The target is a zinc ribbon domain-containing protein from an unclassified Spiroplasma.

Target sequence: MSDGNKNYKKCQSCALAINNDKNRGTNEDGTLSAKYCWHCYKNGQFTQPNINCDEMQQISFSFFKKQHPIKAFFFRKSYFKAIAKLSRWMDKNK

Starting nanobody (VHH), numbered sequentially along the chain: QVQLQESGGGLVQAGGSLRLSCAASGNENGREVRGWYRQAPGKERELVAGIPWSGRALYADSVKGRFTISRDNAKNTVYLQMNSLKPEDTAVYYCAVFRYTEDNPFDNNDYWGQGTQVTVSS

Predicted complex (target, then binder):
Amino acid sequence: MSDGNKNYKKCQSCALAINNDKNRGTNEDGTLSAKYCWHCYKNGQFTQPNINCDEMQQISFSFFKKQHPIKAFFFRKSYFKAIAKLSRWMDKNK
Amino acid sequence: QVQLQESGGGLVQAGGSLRLSCAASGNENGREVRGWYRQAPGKERELVAGIPWSGRALYADSVKGRFTISRDNAKNTVYLQMNSLKPEDTAVYYCAVFRYTEDNPFDNNDYWGQGTQVTVSS
Repeated sequence: MSDGNKNYKKCQSCALAINNDKNRGTNEDGTLSAKYCWHCYKNGQFTQPNINCDEMQQISFSFFKKQHPIKAFFFRKSYFKAIAKLSRWMDKNK
Repeated sequence: QVQLQESGGGLVQAGGSLRLSCAASGNENGREVRGWYRQAPGKERELVAGIPWSGRALYADSVKGRFTISRDNAKNTVYLQMNSLKPEDTAVYYCAVFRYTEDNPFDNNDYWGQGTQVTVSS
């Protein structure tokens, strides 16, 4: 169930842009996720529930590097830190 | 807001040289990276060169030794000196500004010029 008052611009798992509804994942009730992209989240569940933050950092960065090689080269450390700050990886209730 | 003004493109024979310029206005003096990409017809946009505020520049392997990126921070301008030009260098060249913020490095705060055509005849 999405937070009705907050829609994120970036997937809170992998940072894919989700301001375009085509990229949003789905909640259990079939509505679009406010937080997660379709790669990461379907029917209210993460598609890779056991992946850790380090693994997601590598996957996400590999796609980012293809699209933005200059930014990737100069901002790699900042990118990794930013992935770790996404709400999926900051959830302390696990 | 950043506005970018590119100049220096044109037609040149193989082996020749061109110097591209990219003046920026409205830049903040924060960890900005400036760069050049190019796109040839039928191909995807590719990296040419990038330069941080301070430190070493980055070059694509295909241009190393032939192209030099430099910046004049007082004029807020970056240059791309292109020597030993080949027909394969023919493309639209785009300058860009890439801003970093720790709060939101994912924001699409990139600014792009409109592009300048470089055509290298054989």

All structures and binding outcomes here are computed predictions, with no measurements behind them.

## Variant 1: Val33Met, Arg99Tyr

The sequence containing Val33Met and Arg99Tyr is predicted to bind more loosely than the starting design, which remains the current lead. Binder Val33, in CDR1, rests against target Phe74 and Phe75, while binder Arg99, in CDR3, only grazes the latter. The variant cannot be placed reliably on the target, so there are no new contacts to show which mutation is responsible.

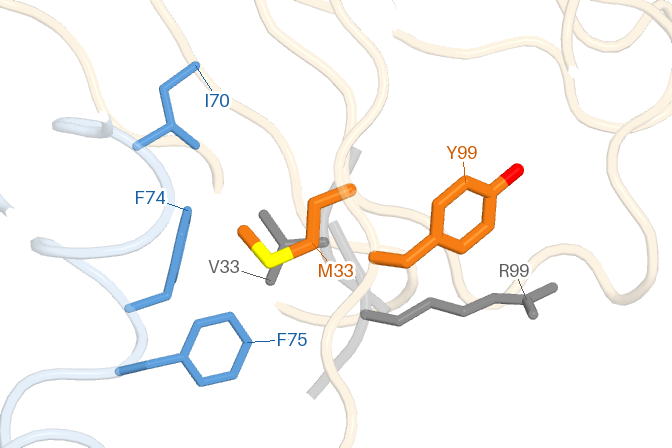
Val33Met and Arg99Tyr, with old side chains in gray, new ones in orange, and target Ile70, Phe74 and Phe75 in blue. Each close-up shows one of several predicted models, with close polar atoms joined by dashes; the text follows the consensus of the predictions, so the two can differ.

## Variant 2: Gly50Ser, Phe106Leu

Given Gly50Ser and Phe106Leu, binding is expected to be about the same, and neither is kept. Binder position 50, in CDR2, skims target Ile70 and Phe74 either way. In CDR3, Phe106 lies against target Lys10, Ala15, Tyr79, Ala82 and Ile83. The leucine instead meets target Leu16, Phe63 and Phe64, with a backbone hydrogen bond to target His68. One largely hydrophobic patch may have been traded for another of similar value.

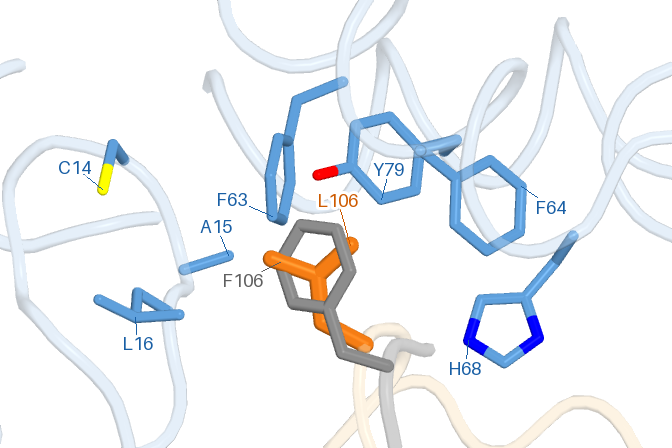
Phe106Leu near target Ala15, Leu16, Phe63, Phe64, His68 and Tyr79, with the old binder overlaid on the new pose.

## Variant 3: Pro52Asn, Phe106His

With Pro52Asn and Phe106His, predicted affinity is sharply up, and this becomes the current lead. Binder His106 settles among target Ala15, Leu16, Phe64 and Tyr79 and hydrogen-bonds to that tyrosine, which a phenylalanine ring cannot do. In CDR2, Asn52 keeps the proline's contact with target Phe74. Nearby, binder Trp53 now reaches target Phe75, and binder Arg56 reaches target Phe73 and Phe74. Both loops gain interactions, so neither mutation can take sole credit.

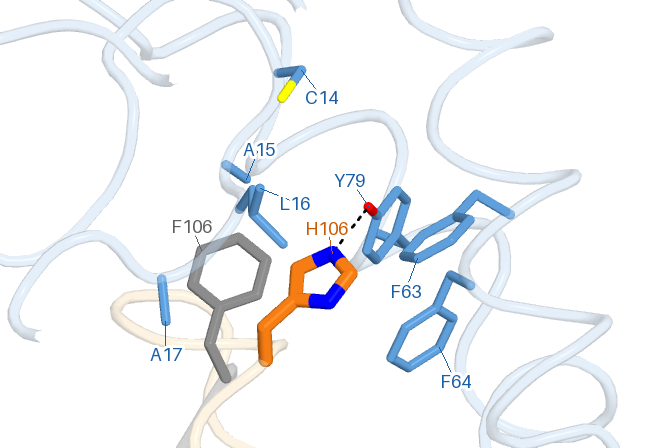
Phe106His near target Ala15, Leu16, Phe64 and Tyr79, with the old binder overlaid on the new pose.

## Variant 4: Ile51Leu, Asp107Pro

What Ile51Leu and Asp107Pro do is reduce predicted binding, so both are dropped. Binder position 51 stays at the fringe of target Phe74. In CDR3, Asp107 hardly meets target Lys71, whereas the proline makes a backbone hydrogen bond to it. However, binder Arg99 loses its own backbone bond to that lysine, and binder Tyr100 loses its packing with target Phe64 and its hydrogen bond to target Ser78. The rigid proline may be reshaping the loop.

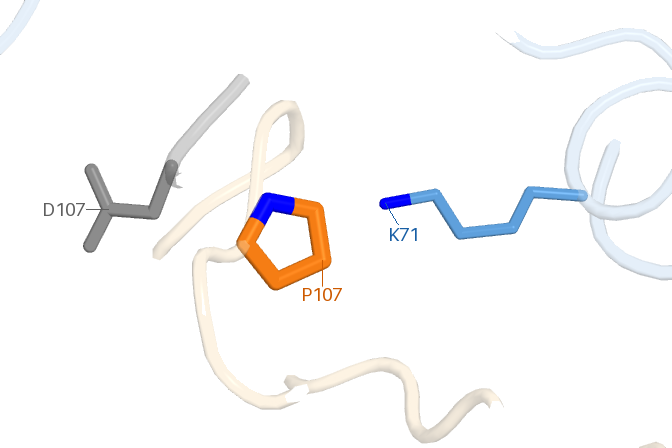
Asp107Pro with target Lys71.

## Variant 5: Ala57Thr, Glu102Pro

Modeled here are Ala57Thr and Glu102Pro, which appear to impair binding and are not kept. Binder position 57, in CDR2, remains marginal to target Phe73 and Phe74. In CDR3, Glu102 lies along target Lys81 and Ala82 and forms a salt bridge with target Lys85. Proline replaces all this with a backbone hydrogen bond to target Lys10, and binder Tyr100 again loses contacts. Removing an acid from beside these lysines is a plausible cost.

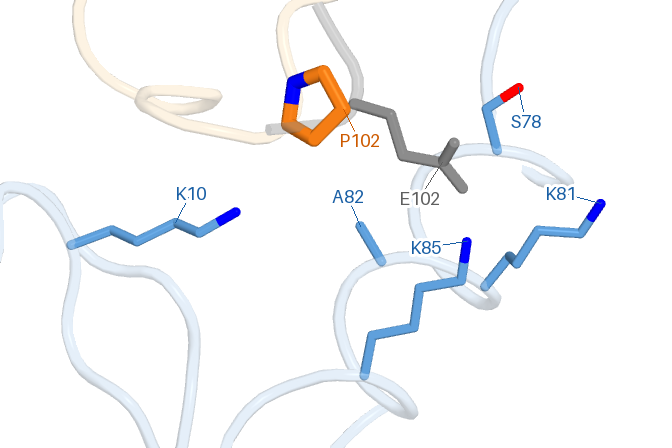
Glu102Pro with target Lys10, Ser78, Lys81, Ala82 and Lys85.

## Variant 6: Asn52Arg

The sequence containing Asn52Arg is predicted to bind more loosely, so Asn52 stays. Either residue touches target Phe74, and the differences lie elsewhere. Binder Trp53 leaves target Phe75, and binder Tyr100 loses a hydrogen bond to target Ser78. Binder Glu102 leaves target Lys81 and gains a backbone bond to target Lys10. The long, charged arginine may disturb how the loops sit.

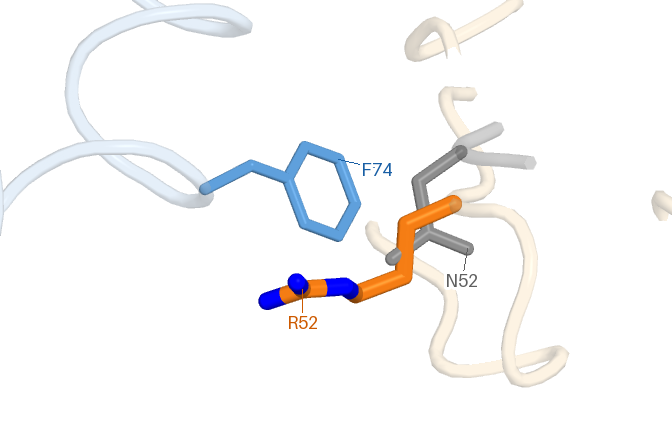
Asn52Arg with target Phe74.

## Variant 7: Gly35Ala, Arg99Tyr

Given Gly35Ala and Arg99Tyr, expected binding is diminished, and the current lead stands. Binder Arg99 has a backbone hydrogen bond to target Lys71, while the tyrosine only brushes target Lys71 and Phe75. Position 35, in CDR1, stays at the edge of target Ile70, but framework Tyr37 of the binder loses its contact with that isoleucine. Either the added methyl group or the new ring could be responsible.

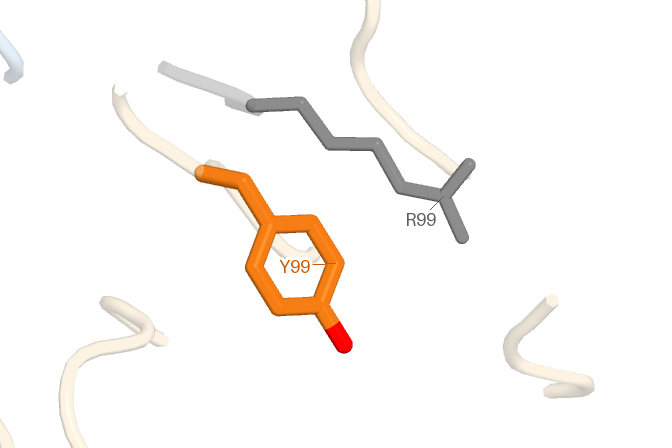
Arg99Tyr, with no target residue close enough to be drawn.

## Variant 8: Tyr100Phe

With Tyr100Phe, predicted affinity is essentially flat, and the current lead keeps its tyrosine. At this CDR3 position, both rings fit against target Phe64, Phe75, Ser78 and Tyr79. Removing the hydroxyl eliminates hydrogen bonds to target Ser78 and the backbone of target Tyr79. The ring seems to do most of the work, although a new salt bridge from binder Glu102 to target Lys81 may offset some loss.

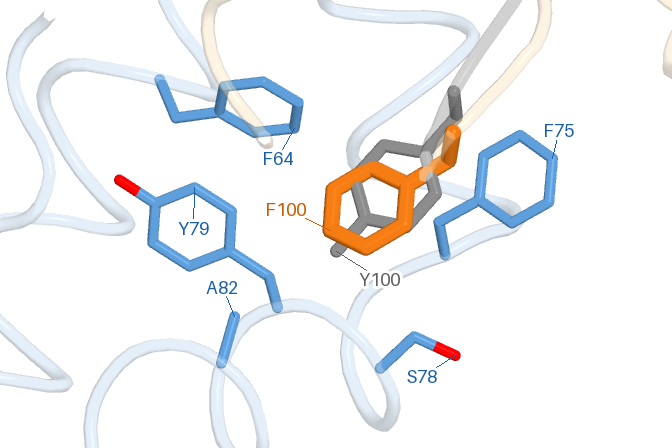
Tyr100Phe with target Phe64, Phe75, Ser78, Tyr79 and Ala82.

## Variant 9: Gly50Ser, Phe98Lys

When Gly50Ser and Phe98Lys are modeled, they appear to impair binding severely, and both are discarded. Binder Phe98, in CDR3, presses against target Ile70 and Lys71. No trustworthy complex emerges for the variant, but a lysine here would put positive charge beside a hydrophobic residue and another lysine. Since the peripheral Gly50Ser is tolerated in variant 2, Phe98Lys is the likelier cause.

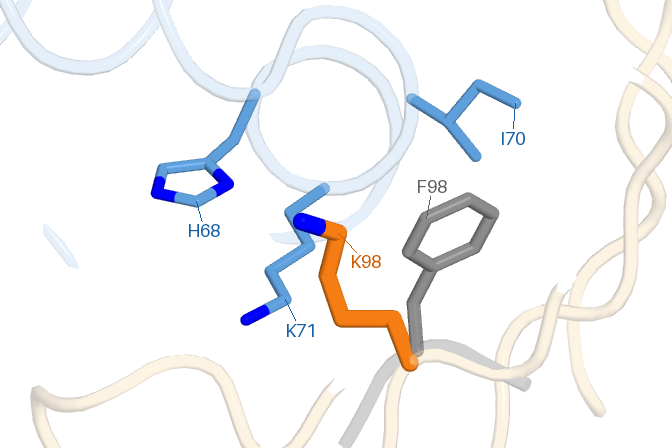
Phe98Lys near target His68, Ile70 and Lys71, with the variant overlaid on the earlier design's pose.

## Variant 10: Asp103Glu

What Asp103Glu does is boost predicted binding, and the variant becomes the current lead. This CDR3 side chain grows by a methylene and keeps its negative charge. Both versions make a backbone hydrogen bond to target Lys10, so the contacts do not explain the gain.

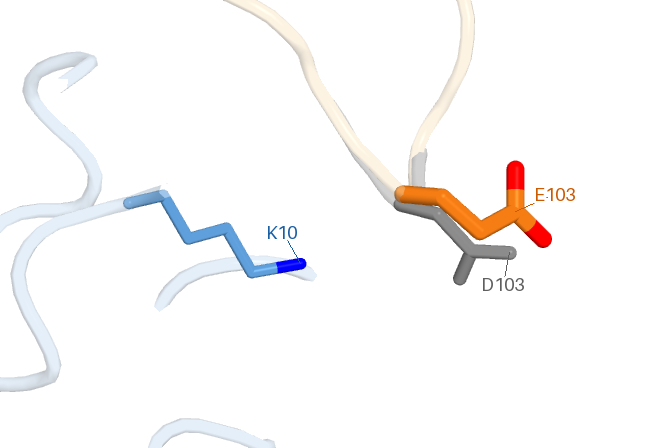
Asp103Glu with target Lys10.

## Variant 11: Ile51Lys, Tyr100Phe

The sequence containing Ile51Lys and Tyr100Phe is predicted to bind more loosely and is set aside. Binder Phe100 again keeps the ring contacts without the hydrogen bonds, and binder His106 slips away from target Leu16. Binder position 51 has little contact with target Phe74 either way. The neutral result for Tyr100Phe alone points toward the lysine, which may unsettle CDR2, though that comparison comes from an earlier lead.

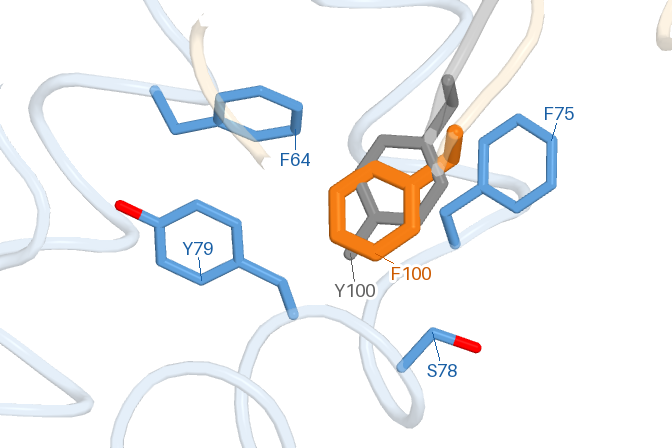
Tyr100Phe with target Phe64, Phe75, Ser78 and Tyr79.

## Variant 12: Gly35Ala, Asp110Asn

Given Gly35Ala and Asp110Asn, expected binding is greatly diminished, and neither is kept. Binder Asp110, in CDR3, forms a salt bridge with target Lys71, which the neutral amide reduces to a hydrogen bond. Binder Ala35 scarcely reaches target Ile70, and binder Tyr37 and Leu58 both lose hold of that residue. The lost charge pair and the disturbed hydrophobic packing may each contribute.

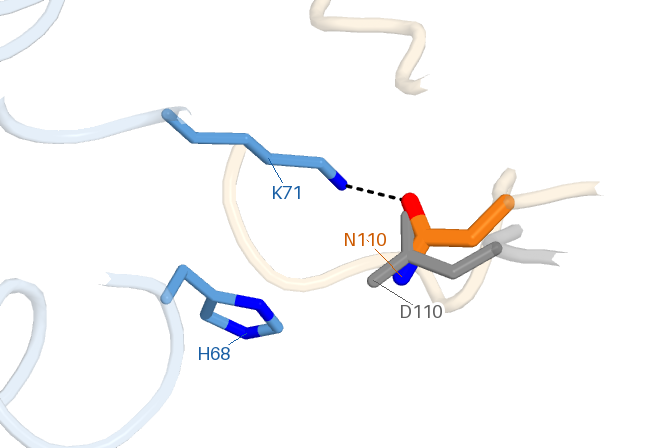
Asp110Asn with target His68 and Lys71.

## Variant 13: Gly35Val, Ile51Phe

With Gly35Val and Ile51Phe, predicted affinity is sharply down, and the current lead is unchanged. Despite their size, the new side chains still only graze target Ile70 and Phe74, respectively. Binder Tyr37 comes off target Ile70, as it does with Gly35Ala, and binder Arg99 loses its backbone bond to target Lys71. The extra bulk probably crowds the binder's own residues without covering more target.

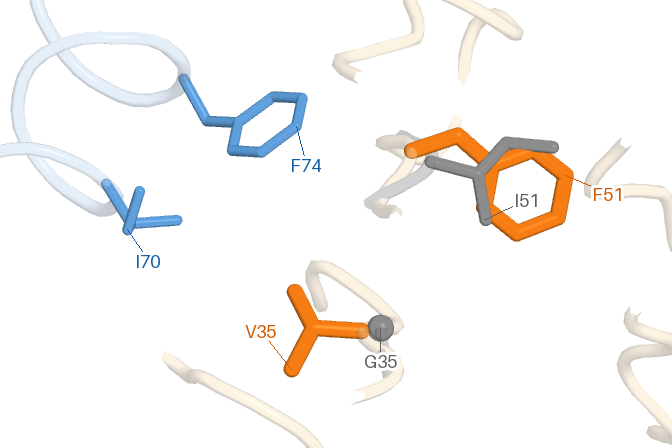
Gly35Val and Ile51Phe near target Ile70 and Phe74, with the old binder overlaid on the new pose.

## Variant 14: Tyr100Phe, Glu102Pro

The effect of Tyr100Phe and Glu102Pro is to reduce predicted binding, so both are dropped. Binder Phe100 retains the tyrosine's packing but none of its hydrogen bonds. Binder Pro102 makes only glancing contact with target Lys10 and Ala82, giving up the glutamate's hydrogen bond to target Ser78 and salt bridge with target Lys85. Together with variants 5 and 8, this suggests that the proline is the main liability.

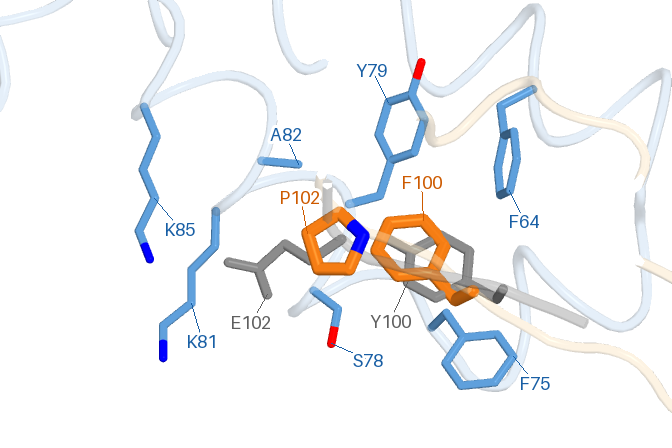
Tyr100Phe and Glu102Pro with target Phe64, Phe75, Ser78, Tyr79, Lys81, Ala82 and Lys85.

## Variant 15: Glu103Asp, Asp110Asn

This variant models Glu103Asp and Asp110Asn, which appear to impair binding greatly and are not carried forward. Binder Asp103 keeps the backbone bond to target Lys10 but undoes the favorable mutation of variant 10. Binder Asn110 again offers target Lys71 a hydrogen bond in place of a salt bridge. Large losses in both variants with Asp110Asn suggest that the charge matters, although neither isolates it.

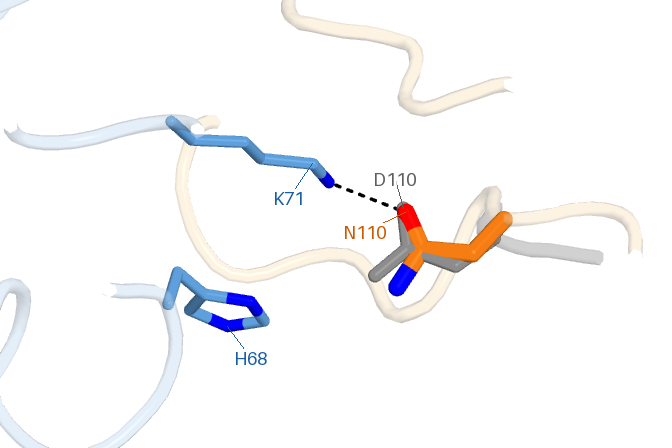
Asp110Asn beside target His68 and Lys71.

## Variant 16: Phe98Leu, His106Trp

The sequence containing Phe98Leu and His106Trp is predicted to bind more tightly and becomes the current lead. Binder Leu98 preserves the phenylalanine's contacts with target Ile70 and Lys71. Binder Trp106 keeps the histidine's packing with target Ala15, Leu16 and Phe64 and extends to target Ala17, Phe63, Gln67 and His68. It still hydrogen-bonds to target Tyr79, though it no longer packs there. The indole's broad surface and NH group plausibly suit this patch, but the leucine may also contribute.

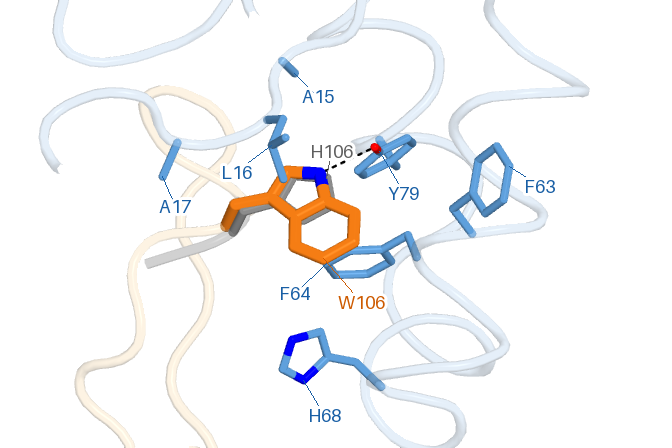
His106Trp with target Ala15, Leu16, Ala17, Phe63, Phe64, His68 and Tyr79.

## Variant 17: Glu103Tyr

Given Glu103Tyr, expected binding is largely unaltered, and Glu103 stays. The tyrosine makes the same backbone hydrogen bond to target Lys10. A main-chain interaction can survive very different side chains, which fits this result but leaves the poorer showing of aspartate unexplained.

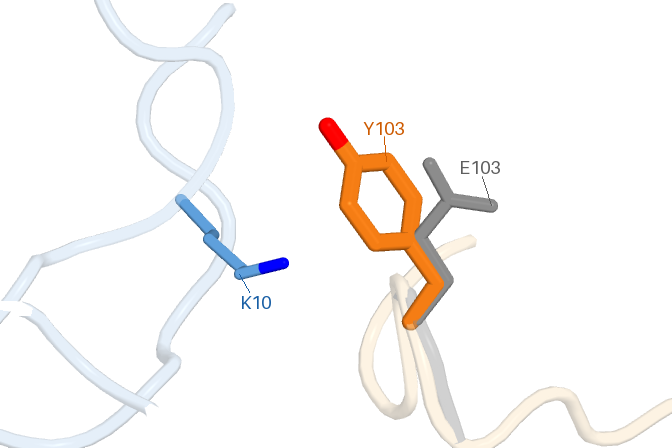
Glu103Tyr with target Lys10.

## Variant 18: Asn52Leu, Tyr100His

With Asn52Leu and Tyr100His, predicted affinity falls steeply, and neither is kept. Binder Leu52 touches target Phe74 as the asparagine does. Binder His100 holds on to target Phe75 and Ser78, including a hydrogen bond to the serine, but loses target Phe64 and Tyr79. Phenylalanine keeps those aromatic contacts, so the smaller, more polar histidine probably fills the site poorly. A cost from Asn52Leu cannot be excluded.

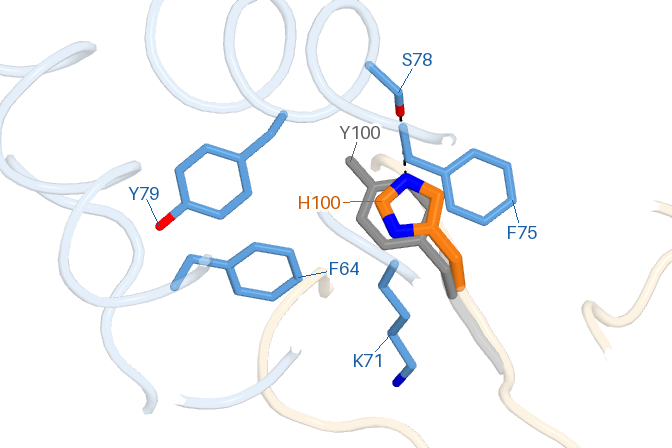
Tyr100His with target Phe64, Lys71, Phe75, Ser78 and Tyr79.

## Variant 19: Gly50Lys, Leu58Ile

Gly50Lys and Leu58Ile greatly reduce predicted binding, and the current lead stands. In CDR2, Lys50 now leans on target Phe74, which the glycine only skims, and Ile58 adds that same residue to the leucine's contacts with target Ile70 and Phe73. However, binder Tyr37 loses target Ile70, binder Leu47 loses target Pro69, and binder Trp106 loses target Ala15. A long, charged side chain on this hydrophobic surface may push the framework away.

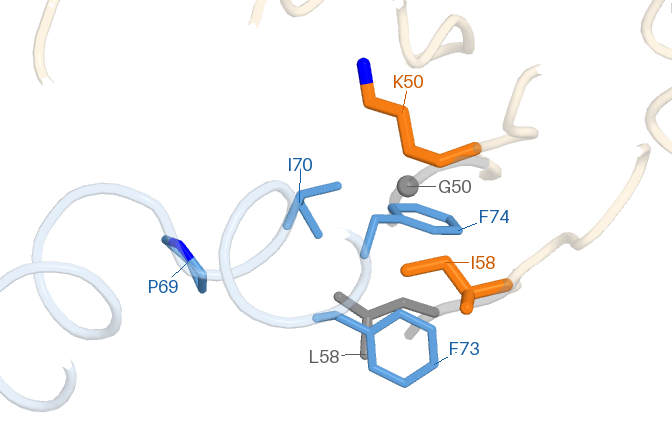
Leu58Ile and Gly50Lys with target Pro69, Ile70, Phe73 and Phe74.

## Final design

The best design overall is variant 16, which is predicted to bind far better than the start and has a confidently modeled interface. It carries Pro52Asn, Phe98Leu, Asp103Glu and Phe106Trp, the last reached by way of histidine.

Final sequence: QVQLQESGGGLVQAGGSLRLSCAASGNENGREVRGWYRQAPGKERELVAGINWSGRALYADSVKGRFTISRDNAKNTVYLQMNSLKPEDTAVYYCAVLRYTEENPWDNNDYWGQGTQVTVSS

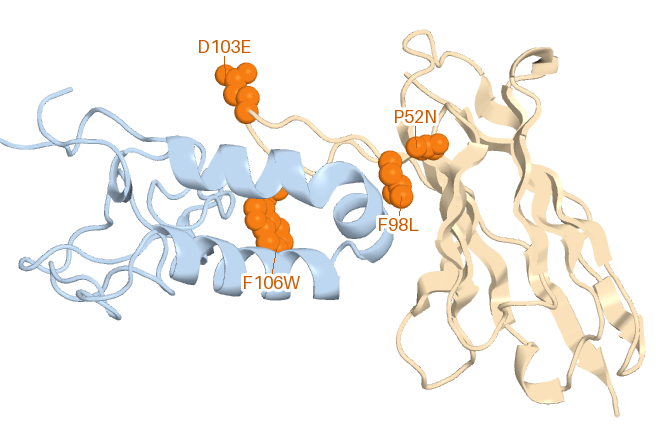
The whole final complex, with the target in pale blue, the binder in pale orange, and side chains that differ from the start as orange spheres.

## What this target wants from a binder

The predictions favor broad hydrophobic packing supported by well-placed acids. Binder position 100 does best with tyrosine or phenylalanine, whose rings span target Phe64, Phe75 and Tyr79. Binder position 106 favors a ring that can hydrogen-bond to target Tyr79, with tryptophan covering the most surface. Binder position 98 suits a hydrophobic residue against target Ile70. The favored designs also pair binder Asp110 with target Lys71 and binder Glu102 with target Lys85. At binder position 103, glutamate is preferred to aspartate, and tyrosine does about as well as glutamate.

Binder Val33, Tyr37, Leu47, Asn52, Trp53, Arg56 and Leu58 cover the hydrophobic stretch formed by target Pro69, Ile70, Phe73, Phe74 and Phe75. Arginine at binder position 52 lowers predicted binding on its own. The other cautions rest on paired mutations: in the binder, the predictions disfavor lysine at 50 or 98, replacing Gly35 or Ile51, tyrosine at 99, histidine at 100, proline at 102 or 107, and removing the charge at 110.